# Designing an antibody Fv against a Synechococcus VapC toxin

The residue that catches the eye at this site is a helical arginine on the target, with a stretch of the antibody's CDR-H1 lying along it. The target is a type II toxin-antitoxin system VapC family toxin from Synechococcus elongatus.

Target sequence: MIQLLIDTHILVWYLQADHHLDAKTAELLEDTRYDLNVSIVSIWEMAIKSGLGKLSLTIEFKDLKDLLGRLSIAVLPVEFEDIHEYLNLPFFNDHRDPFDRMLIAQSMRRSLRIVSNDSSFDLYNVDRIWI

Starting Fv: VH: EVQLQQSGAELVKPGASVKLSCKASGYPLFRASYHWVKQRPGRGLEWIGRISLIFGLTKYNLKFKSKATLTVDKPSSTAYMQLSSLTSEDSAVYYCARLEKKNRQNHDYWGQGTTLTVSS VL: QAVVTQESALTTSPGETVTLTCRSSTGAIGEGQFVNWVQEKPRHLFTGLIGGTSDRTPGVPARFSGSLIGNKAALTITGAQTEDEAIYFCALESPTSMVFGGGTKLTVL

Computed backbone of the complex, before any changes:
Amino acid sequence: MIQLLIDTHILVWYLQADHHLDAKTAELLEDTRYDLNVSIVSIWEMAIKSGLGKLSLTIEFKDLKDLLGRLSIAVLPVEFEDIHEYLNLPFFNDHRDPFDRMLIAQSMRRSLRIVSNDSSFDLYNVDRIWI
Amino acid sequence: EVQLQQSGAELVKPGASVKLSCKASGYPLFRASYHWVKQRPGRGLEWIGRISLIFGLTKYNLKFKSKATLTVDKPSSTAYMQLSSLTSEDSAVYYCARLEKKNRQNHDYWGQGTTLTVSS
Amino acid sequence: QAVVTQESALTTSPGETVTLTCRSSTGAIGEGQFVNWVQEKPRHLFTGLIGGTSDRTPGVPARFSGSLIGNKAALTITGAQTEDEAIYFCALESPTSMVFGGGTKLTVL
Repeated sequence: MIQLLIDTHILVWYLQADHHLDAKTAELLEDTRYDLNVSIVSIWEMAIKSGLGKLSLTIEFKDLKDLLGRLSIAVLPVEFEDIHEYLNLPFFNDHRDPFDRMLIAQSMRRSLRIVSNDSSFDLYNVDRIWI
Repeated sequence: EVQLQQSGAELVKPGASVKLSCKASGYPLFRASYHWVKQRPGRGLEWIGRISLIFGLTKYNLKFKSKATLTVDKPSSTAYMQLSSLTSEDSAVYYCARLEKKNRQNHDYWGQGTTLTVSS
Repeated sequence: QAVVTQESALTTSPGETVTLTCRSSTGAIGEGQFVNWVQEKPRHLFTGLIGGTSDRTPGVPARFSGSLIGNKAALTITGAQTEDEAIYFCALESPTSMVFGGGTKLTVL
């Protein structure tokens, strides 16, 4: 079973049916042959951005857990081993975002494929999917 | 558990159109697709097409691409299939099947079928 | 397009284990494909048994299991019962299509 990790921006577009999410990526995410995962740190990032007024969610945050369950998206906790992998990630000049670095760490440690349009992930030994 | 209720039997004239429905009840999940299947006596099962629930994305068997139009209503968890330009070849029992993902498992639910009779 | 082949008929007895098979003309069932199993009883009563090749749908008795055996998908009924007498279809699901087998008529004597 192929396991996908959805980055924060893709998750937001998916939850809100945003047309920035092109048809092929939408087909991938709706395809029940894949297991969908999101990191708890992406949920935290959404809360931070919403509180700063930089993200307008169409749903109340308290309803997000139920919505993720109805979409069959698992929420991955941060484990100590994920943090250990994070500490070992190299720094590249333009890639210091702690949320992205945790997604990379979890992808590498847990053998997940990342769904993201951010090509900066290709600097790391991760399997990025963008169609 | 999910149950699918399809609309009732139809008797229609050649050249007409018909719209069949398939409603999911229980606690239906959103990550799901509806498949439509045709059964004629002695001819087995033919896949017509599918539609995803969230974005309404369709795939059709090429044999049915000009015959069938699939739509879905997300709030009511109801799928629809419209069949156009009906002929006697369209007389069959039509099934909807709902494939959904729950807890990393794929579940396959079928409706009771709708009998369509095309007669002059 | 793939042709999906099933045994045309099988006979078993109550309490026996029987295995129905499903083969694709394109060879082994690959990554990105599923085989679904559905049961047809008289008066067009269809019951989904197995999705995703091996996932038993809720409400389906535990005696039904789906698996891959070599190049084939298999539906195994462990301890067949008289009410299992039915026609069993497999469906090969791909990203763009679904193809049904011809069905296997299972007789339980």

All structures and binding outcomes here are computer predictions, with nothing measured at the bench. HC and LC mark the binder's heavy and light chains, each numbered sequentially.

That arginine is target R70, and at the start HC Y27 through F30 rest against it. Next along, HC R31 hydrogen-bonds to the backbone of target L29, D31 and Y34. CDR-H2 covers a helical patch around target Y14, A17 and A26, edged by the acidic E27 and E30. In CDR-H3, HC K101 and R104 form salt bridges with target D35, while the light chain mostly meets target R33.

## Trial 1: HC F30L/LC F34L

Given HC F30L/LC F34L, the variant is expected to surpass the starting design in binding the target. In CDR-H1, HC L30 keeps the backbone hydrogen bond to target R70 and still leans on R70 and L71, but no longer reaches L67. In CDR-L1, LC L34 stays on target R33 and lets go of M1. HC Y27 also loses its hydrogen bond to target D66.

These losses don't explain the gain, though they suggest neither ring is essential. This variant becomes the incumbent, the design that subsequent substitutions build on.

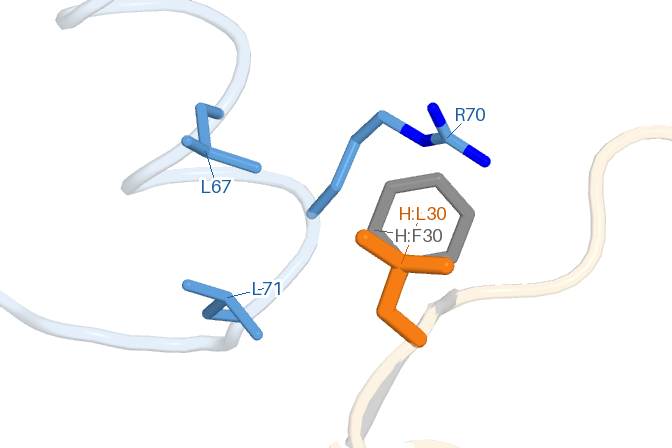
HC F30L beside target L67, R70 and L71, with the old side chain gray, the new one orange and the target's residues blue. These views use one predicted model apiece and draw its polar contacts as dashes; the discussion ignores those that don't recur across predictions.

## Trial 2: HC L57P/LC G32D

Computationally, the binder carrying HC L57P/LC G32D binds less well than the incumbent. HC L57 in CDR-H2 lies across target A26 and E27, whereas proline reaches only E27. Nearby, HC S52 loses its hydrogen bond to target E30.

LC D32 keeps the backbone hydrogen bond to target R33, but LC E93 now sits close to target D31, acid against acid. Either that repulsion or the altered CDR-H2 could be responsible, and the pair is dropped.

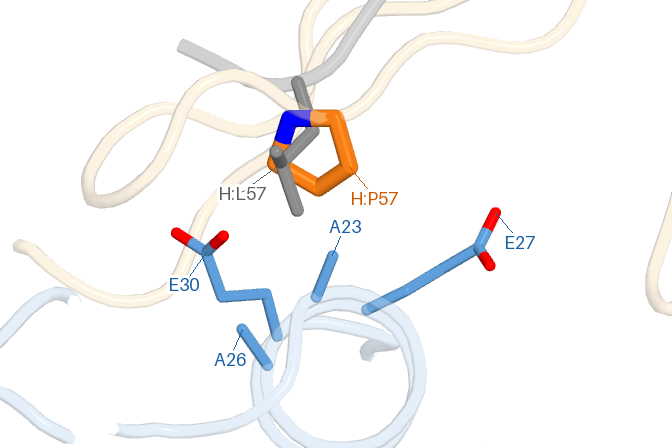
HC L57P with target A23, A26, E27 and E30.

## Trial 3: HC Y27E/L57Y

If you make HC Y27E/L57Y, predicted binding goes down. The ring of HC Y27 rests against target R70. You might expect glutamate to pair with that arginine, but it finds no stable contact. HC Y57 keeps the leucine's contacts and extends to target A23. Losing the ring on R70 may outweigh that extra reach, although the two effects aren't separated. The incumbent stays.

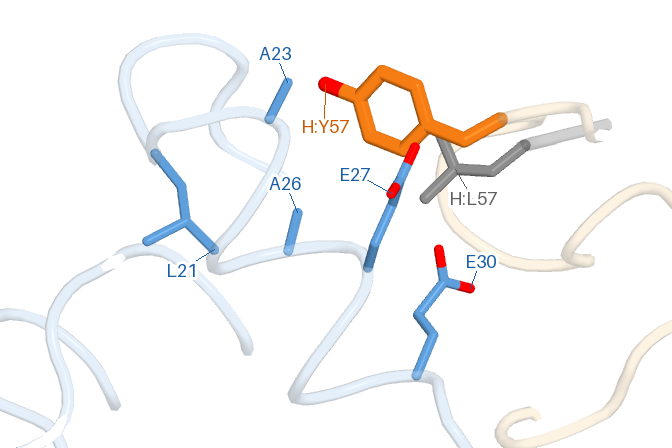
HC L57Y with target L21, A23, A26, E27 and E30.

## Trial 4: HC L30W/R104F

Relative to the incumbent, HC L30W/R104F is predicted to bind worse. HC W30 holds on to target L71 but loses R70, backbone hydrogen bond included, perhaps because it is too bulky to sit as leucine or phenylalanine does.

HC R104 has hydrogen bonds to target Q3 and N37 and a salt bridge to D35. Phenylalanine cannot supply those, and settles against target S72, I73 and A74 instead. Both changes give up polar interactions, and neither is kept.

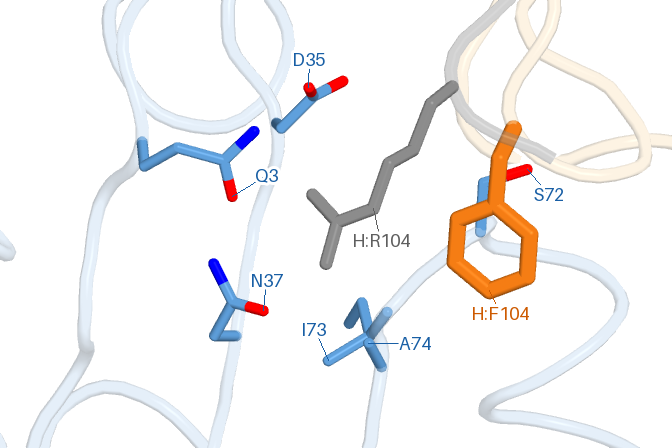
HC R104F with target Q3, D35, N37, S72, I73 and A74.

## Trial 5: HC N103G/LC G32D

With HC N103G/LC G32D, the variant is expected to bind better than the incumbent. HC N103 only grazes target S72, while glycine makes a backbone hydrogen bond to it, plausibly because its flexibility lets CDR-H3 move closer.

LC D32 makes the same backbone bond to target R33 as the glycine it replaces. The contacts point toward HC G103, but no variant isolates it. Both substitutions go into the new incumbent.

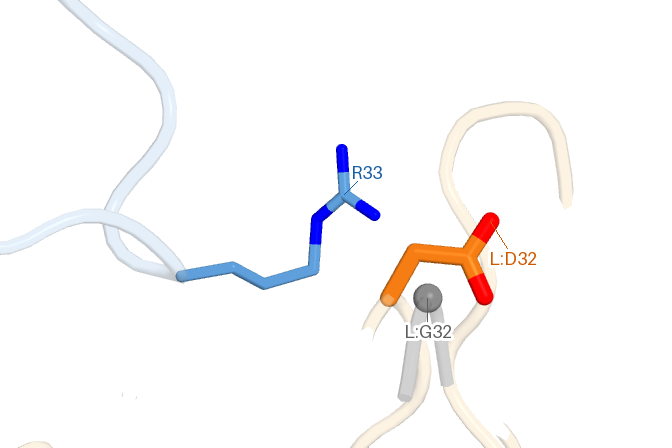
LC G32D beside target R33.

## Trial 6: HC L57P/LC P95E

Computationally, HC L57P/LC P95E binds comparably to the incumbent. HC P57 again gives up target A26, and the bond from HC S52 to target E30 again disappears. In CDR-L3, LC P95 sits against target R33, which the glutamate hardly reaches despite its complementary charge.

The contacts don't explain the tie, but it cautions against blaming trial 2 on proline alone. The incumbent is unchanged.

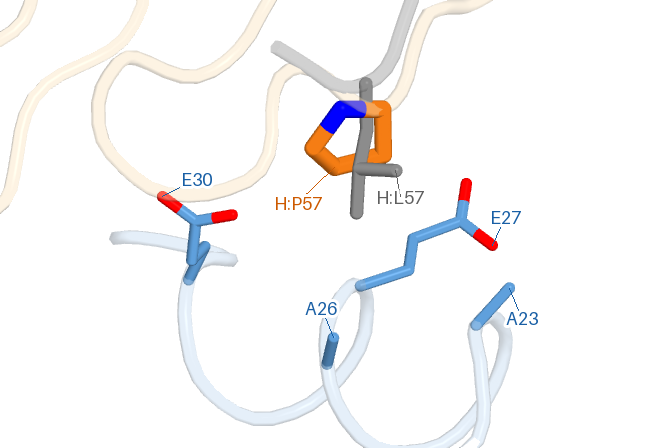
HC L57P next to target A23, A26, E27 and E30.

## Trial 7: HC R31D/G56E

Make HC R31D/G56E and predicted binding drops sharply. The variant cannot be placed on the target with confidence, so only the old contacts can guide us. HC R31 donates hydrogen bonds to the backbone of target L29, D31 and Y34 while lying against L36 and L71. Aspartate is much shorter, and its side chain cannot donate those bonds.

HC G56 sits at the fringe of target E30, where glutamate risks repulsion. Losing the arginine looks like the larger problem, though both may contribute. The pair is discarded.

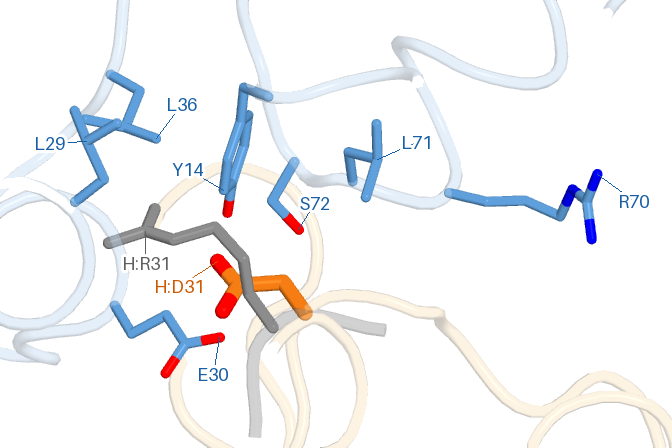
HC R31D with target Y14, L29, E30, L36, R70, L71 and S72.

## Trial 8: HC L57P/R104T

Compared with the incumbent, HC L57P/R104T is modelled as the weaker binder. Proline brings the same losses at target A26 and E30 as before. HC T104 still touches target D35, but is too short to keep the bonds to Q3 and N37 and has no charge for a salt bridge. Since proline is tolerated in trial 6, the missing arginine is the likelier cause. Neither is carried forward.

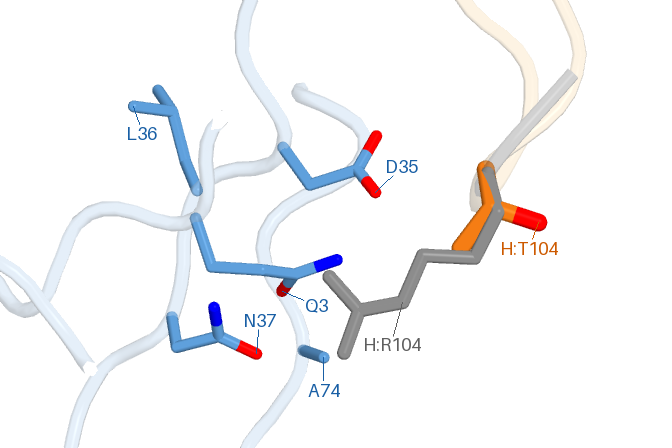
HC R104T with target Q3, D35, L36, N37 and A74.

## Trial 9: HC F55G/K102R

Given HC F55G/K102R, the variant is expected to fall short of the incumbent. The HC F55 ring spreads over target Y14, A17, L21, A26 and E30, and glycine retains only the backbone hydrogen bond to E30. HC I54 loses its own backbone bond to that glutamate.

HC position 102 just brushes target S72 as either lysine or arginine, so uncovering the largely nonpolar patch probably explains the decline. The incumbent stands.

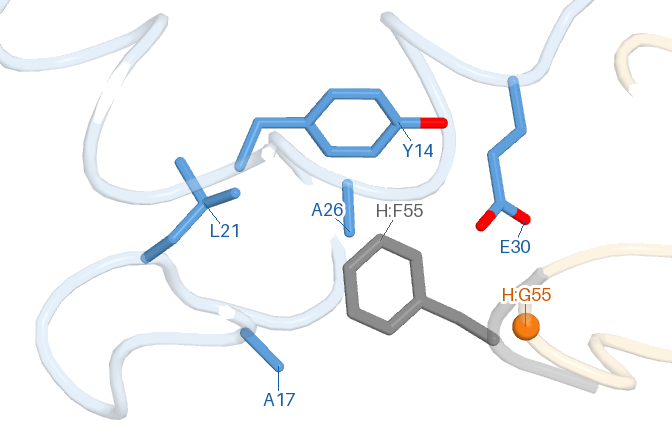
HC F55G with target Y14, A17, L21, A26 and E30.

## Trial 10: HC L30K/L57Y

In the computed comparison, HC L30K/L57Y binds less favorably than the incumbent. HC K30 only skims target R70 and L71, losing the leucine's close fit and backbone hydrogen bond. A positive charge is plausibly unwelcome between an arginine and a leucine. HC R104 also loses its salt bridge to target D35.

HC Y57 again adds target A23, but as in trial 3 its partner substitution loses contacts, so its own effect is unresolved. Both are set aside.

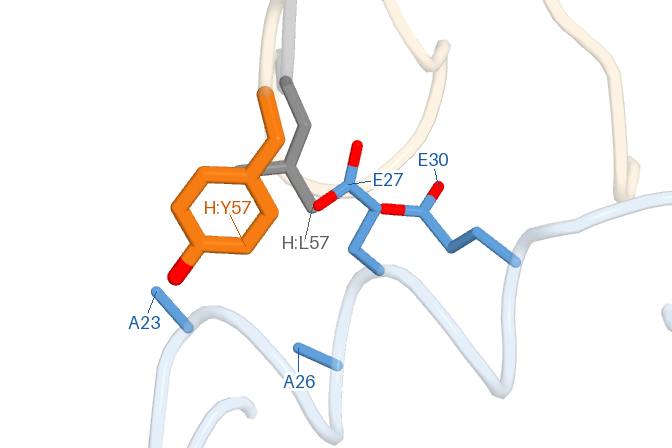
HC L57Y with target A23, A26, E27 and E30.

## Trial 11: HC L53Y/K101S

If you introduce HC L53Y/K101S, predicted binding falls a long way. HC position 53 has only marginal contact with target E30, before and after. HC K101, however, forms a salt bridge with target D35 and a hydrogen bond to the backbone of T32.

Serine loses both, keeping just contact with target T32 and a backbone bond to S72. That suggests lysine's reach and charge matter here. The incumbent is retained.

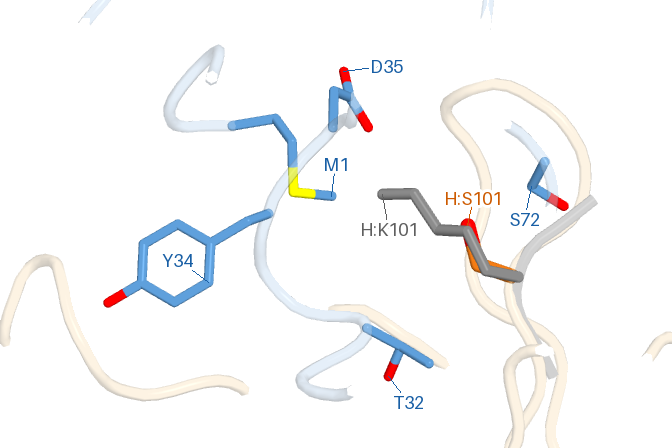
HC K101S with target M1, T32, Y34, D35 and S72.

## Trial 12: HC L29D/I54D

Relative to the incumbent, HC L29D/I54D is expected to bind more weakly. HC position 29 is peripheral in both designs. HC I54 lies against target Y14 and E30 and has a backbone hydrogen bond to E30. Aspartate loses Y14 and that bond, and puts a negative charge beside the glutamate. Lost nonpolar contact plus repulsion is a reasonable explanation, and the pair is dropped.

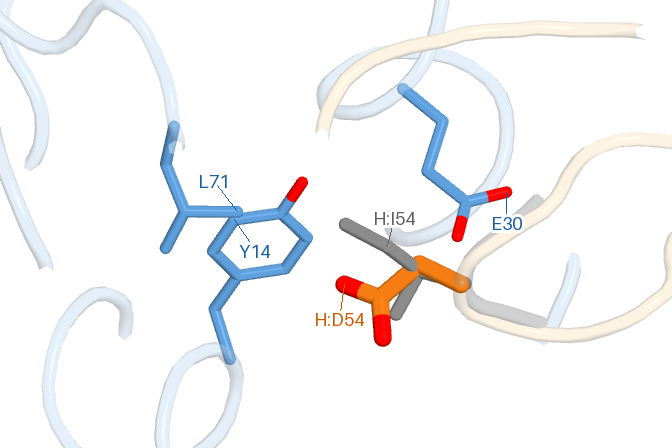
HC I54D with target Y14, E30 and L71.

## Trial 13: HC K101N/LC S94D

With HC K101N/LC S94D, the variant is expected to fall far below the incumbent. HC N101 preserves the hydrogen bonds to target T32 and S72 but loses D35 altogether. In CDR-L3, LC D94 gives up only a glancing contact with target R33.

Compare this with trial 11: keeping the bond to target T32 doesn't rescue the design, which points to the D35 salt bridge as the important shared loss. Neither substitution is kept.

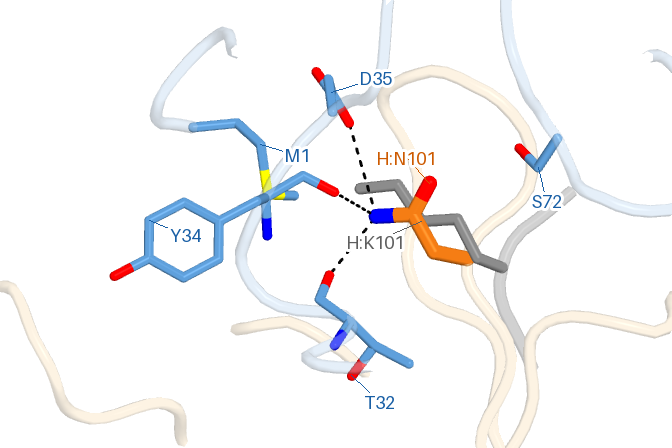
HC K101N with target M1, T32, Y34, D35 and S72.

## Trial 14: HC A32L/I54Y

Computationally, the binder carrying HC A32L/I54Y binds better than the incumbent. HC Y54 gives up the isoleucine's contacts with target E30, stays against Y14 and reaches A17 and L71. It also hydrogen-bonds to the backbone of target Y14 and L15. Tyrosine seems to suit this spot by offering a ring for the nonpolar surface and a hydroxyl for the backbone.

HC L32 has no lasting target contact, yet HC Y27 and P28 now engage target R70, so it may help shape CDR-H1. The credit cannot be divided, and both join the incumbent.

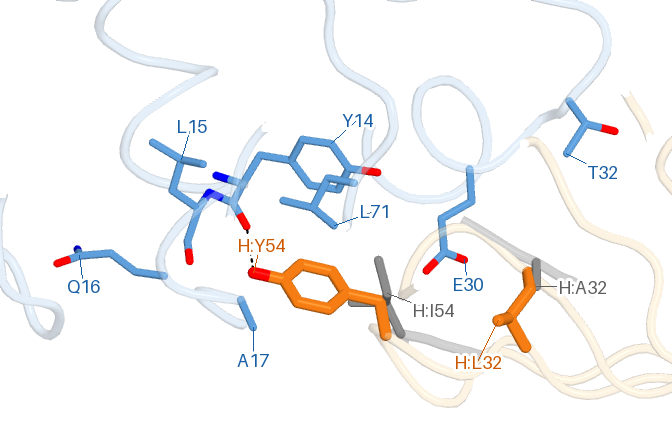
HC I54Y and HC A32L with target Y14, L15, Q16, A17, E30, T32 and L71.

## Trial 15: HC K101T/R104Y

Make HC K101T/R104Y and predicted binding goes down steeply. HC T101 scarcely reaches target T32 and R33, and the lysine's salt bridge and hydrogen bonds are gone. HC Y104 moves to target S72, leaving the arginine's partners Q3, D35 and N37. CDR-H1 also loosens at target R70.

Neither position now offers target D35 a positive charge, which fits the other large drops on replacing HC K101. The incumbent stays.

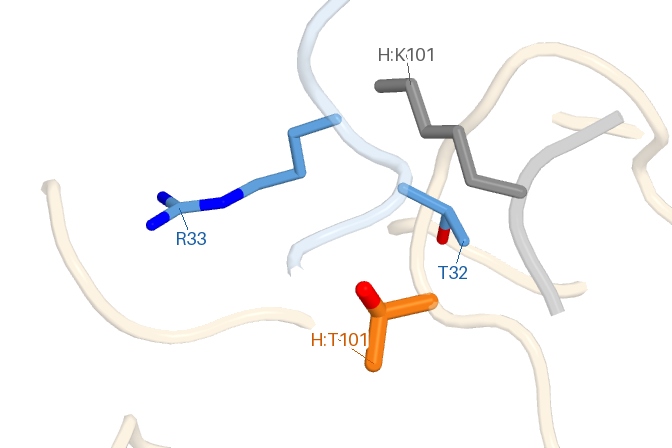
HC K101T with target T32 and R33, the old binder superimposed on the new pose.

## Trial 16: HC N106D/LC D32N

Against the incumbent, HC N106D/LC D32N is predicted to bind about the same. In CDR-H3, HC D106 loses the asparagine's hydrogen bond to target T32. LC N32 keeps the backbone bond to target R33 and adds one from its side chain. The changes may cancel, or both may matter little. Neither is adopted.

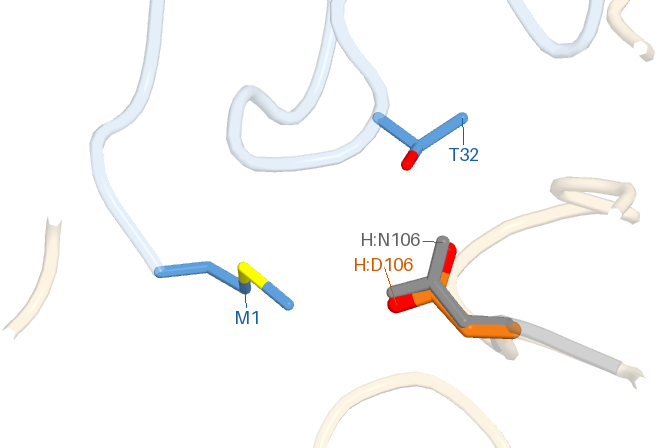
HC N106D with target M1 and T32.

## What this target wants from a binder

The best design is the incumbent from trial 14, carrying HC F30L/A32L/I54Y/N103G and LC G32D/F34L. It is predicted to bind far better than the start, and its interface is modelled with confidence.

Final Fv: VH: EVQLQQSGAELVKPGASVKLSCKASGYPLLRLSYHWVKQRPGRGLEWIGRISLYFGLTKYNLKFKSKATLTVDKPSSTAYMQLSSLTSEDSAVYYCARLEKKGRQNHDYWGQGTTLTVSS VL: QAVVTQESALTTSPGETVTLTCRSSTGAIGEDQLVNWVQEKPRHLFTGLIGGTSDRTPGVPARFSGSLIGNKAALTITGAQTEDEAIYFCALESPTSMVFGGGTKLTVL

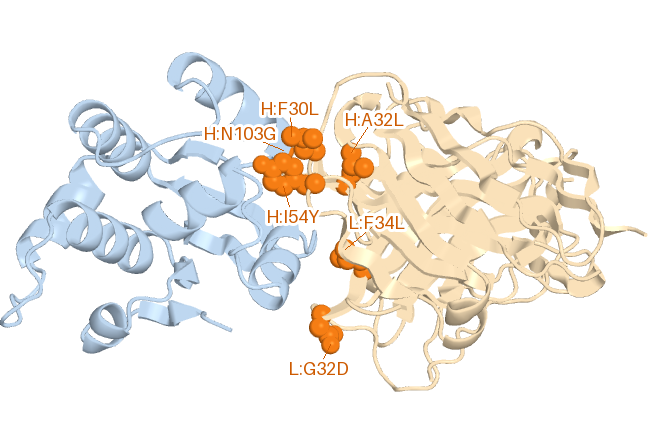
The whole final complex, with the target pale blue, the binder pale orange and side chains that differ from the start as orange spheres.

Every trial pairs substitutions, so preferences at single positions are inferences. The predictions most strongly favor long, positive side chains at HC R31, for the target backbone at L29, D31 and Y34, and at HC K101, for target D35. They also favor keeping HC R104 within reach of target Q3 and N37.

Over the patch around target Y14 and A17, they favor aromatic rings, namely HC F55 and a hydrogen-bonding HC Y54. Near target R70 and L71, the preferred design has tyrosine at HC 27 and a moderate-sized hydrophobe at HC 30, while glycine at HC 103 lets the backbone meet target S72. The light-chain positions around target R33 look more forgiving.

On these predictions, avoid acids at HC 27, 31 and 54, tryptophan or lysine at HC 30, stripping the ring from HC 55, and neutral replacements at HC 104 or, especially, HC 101.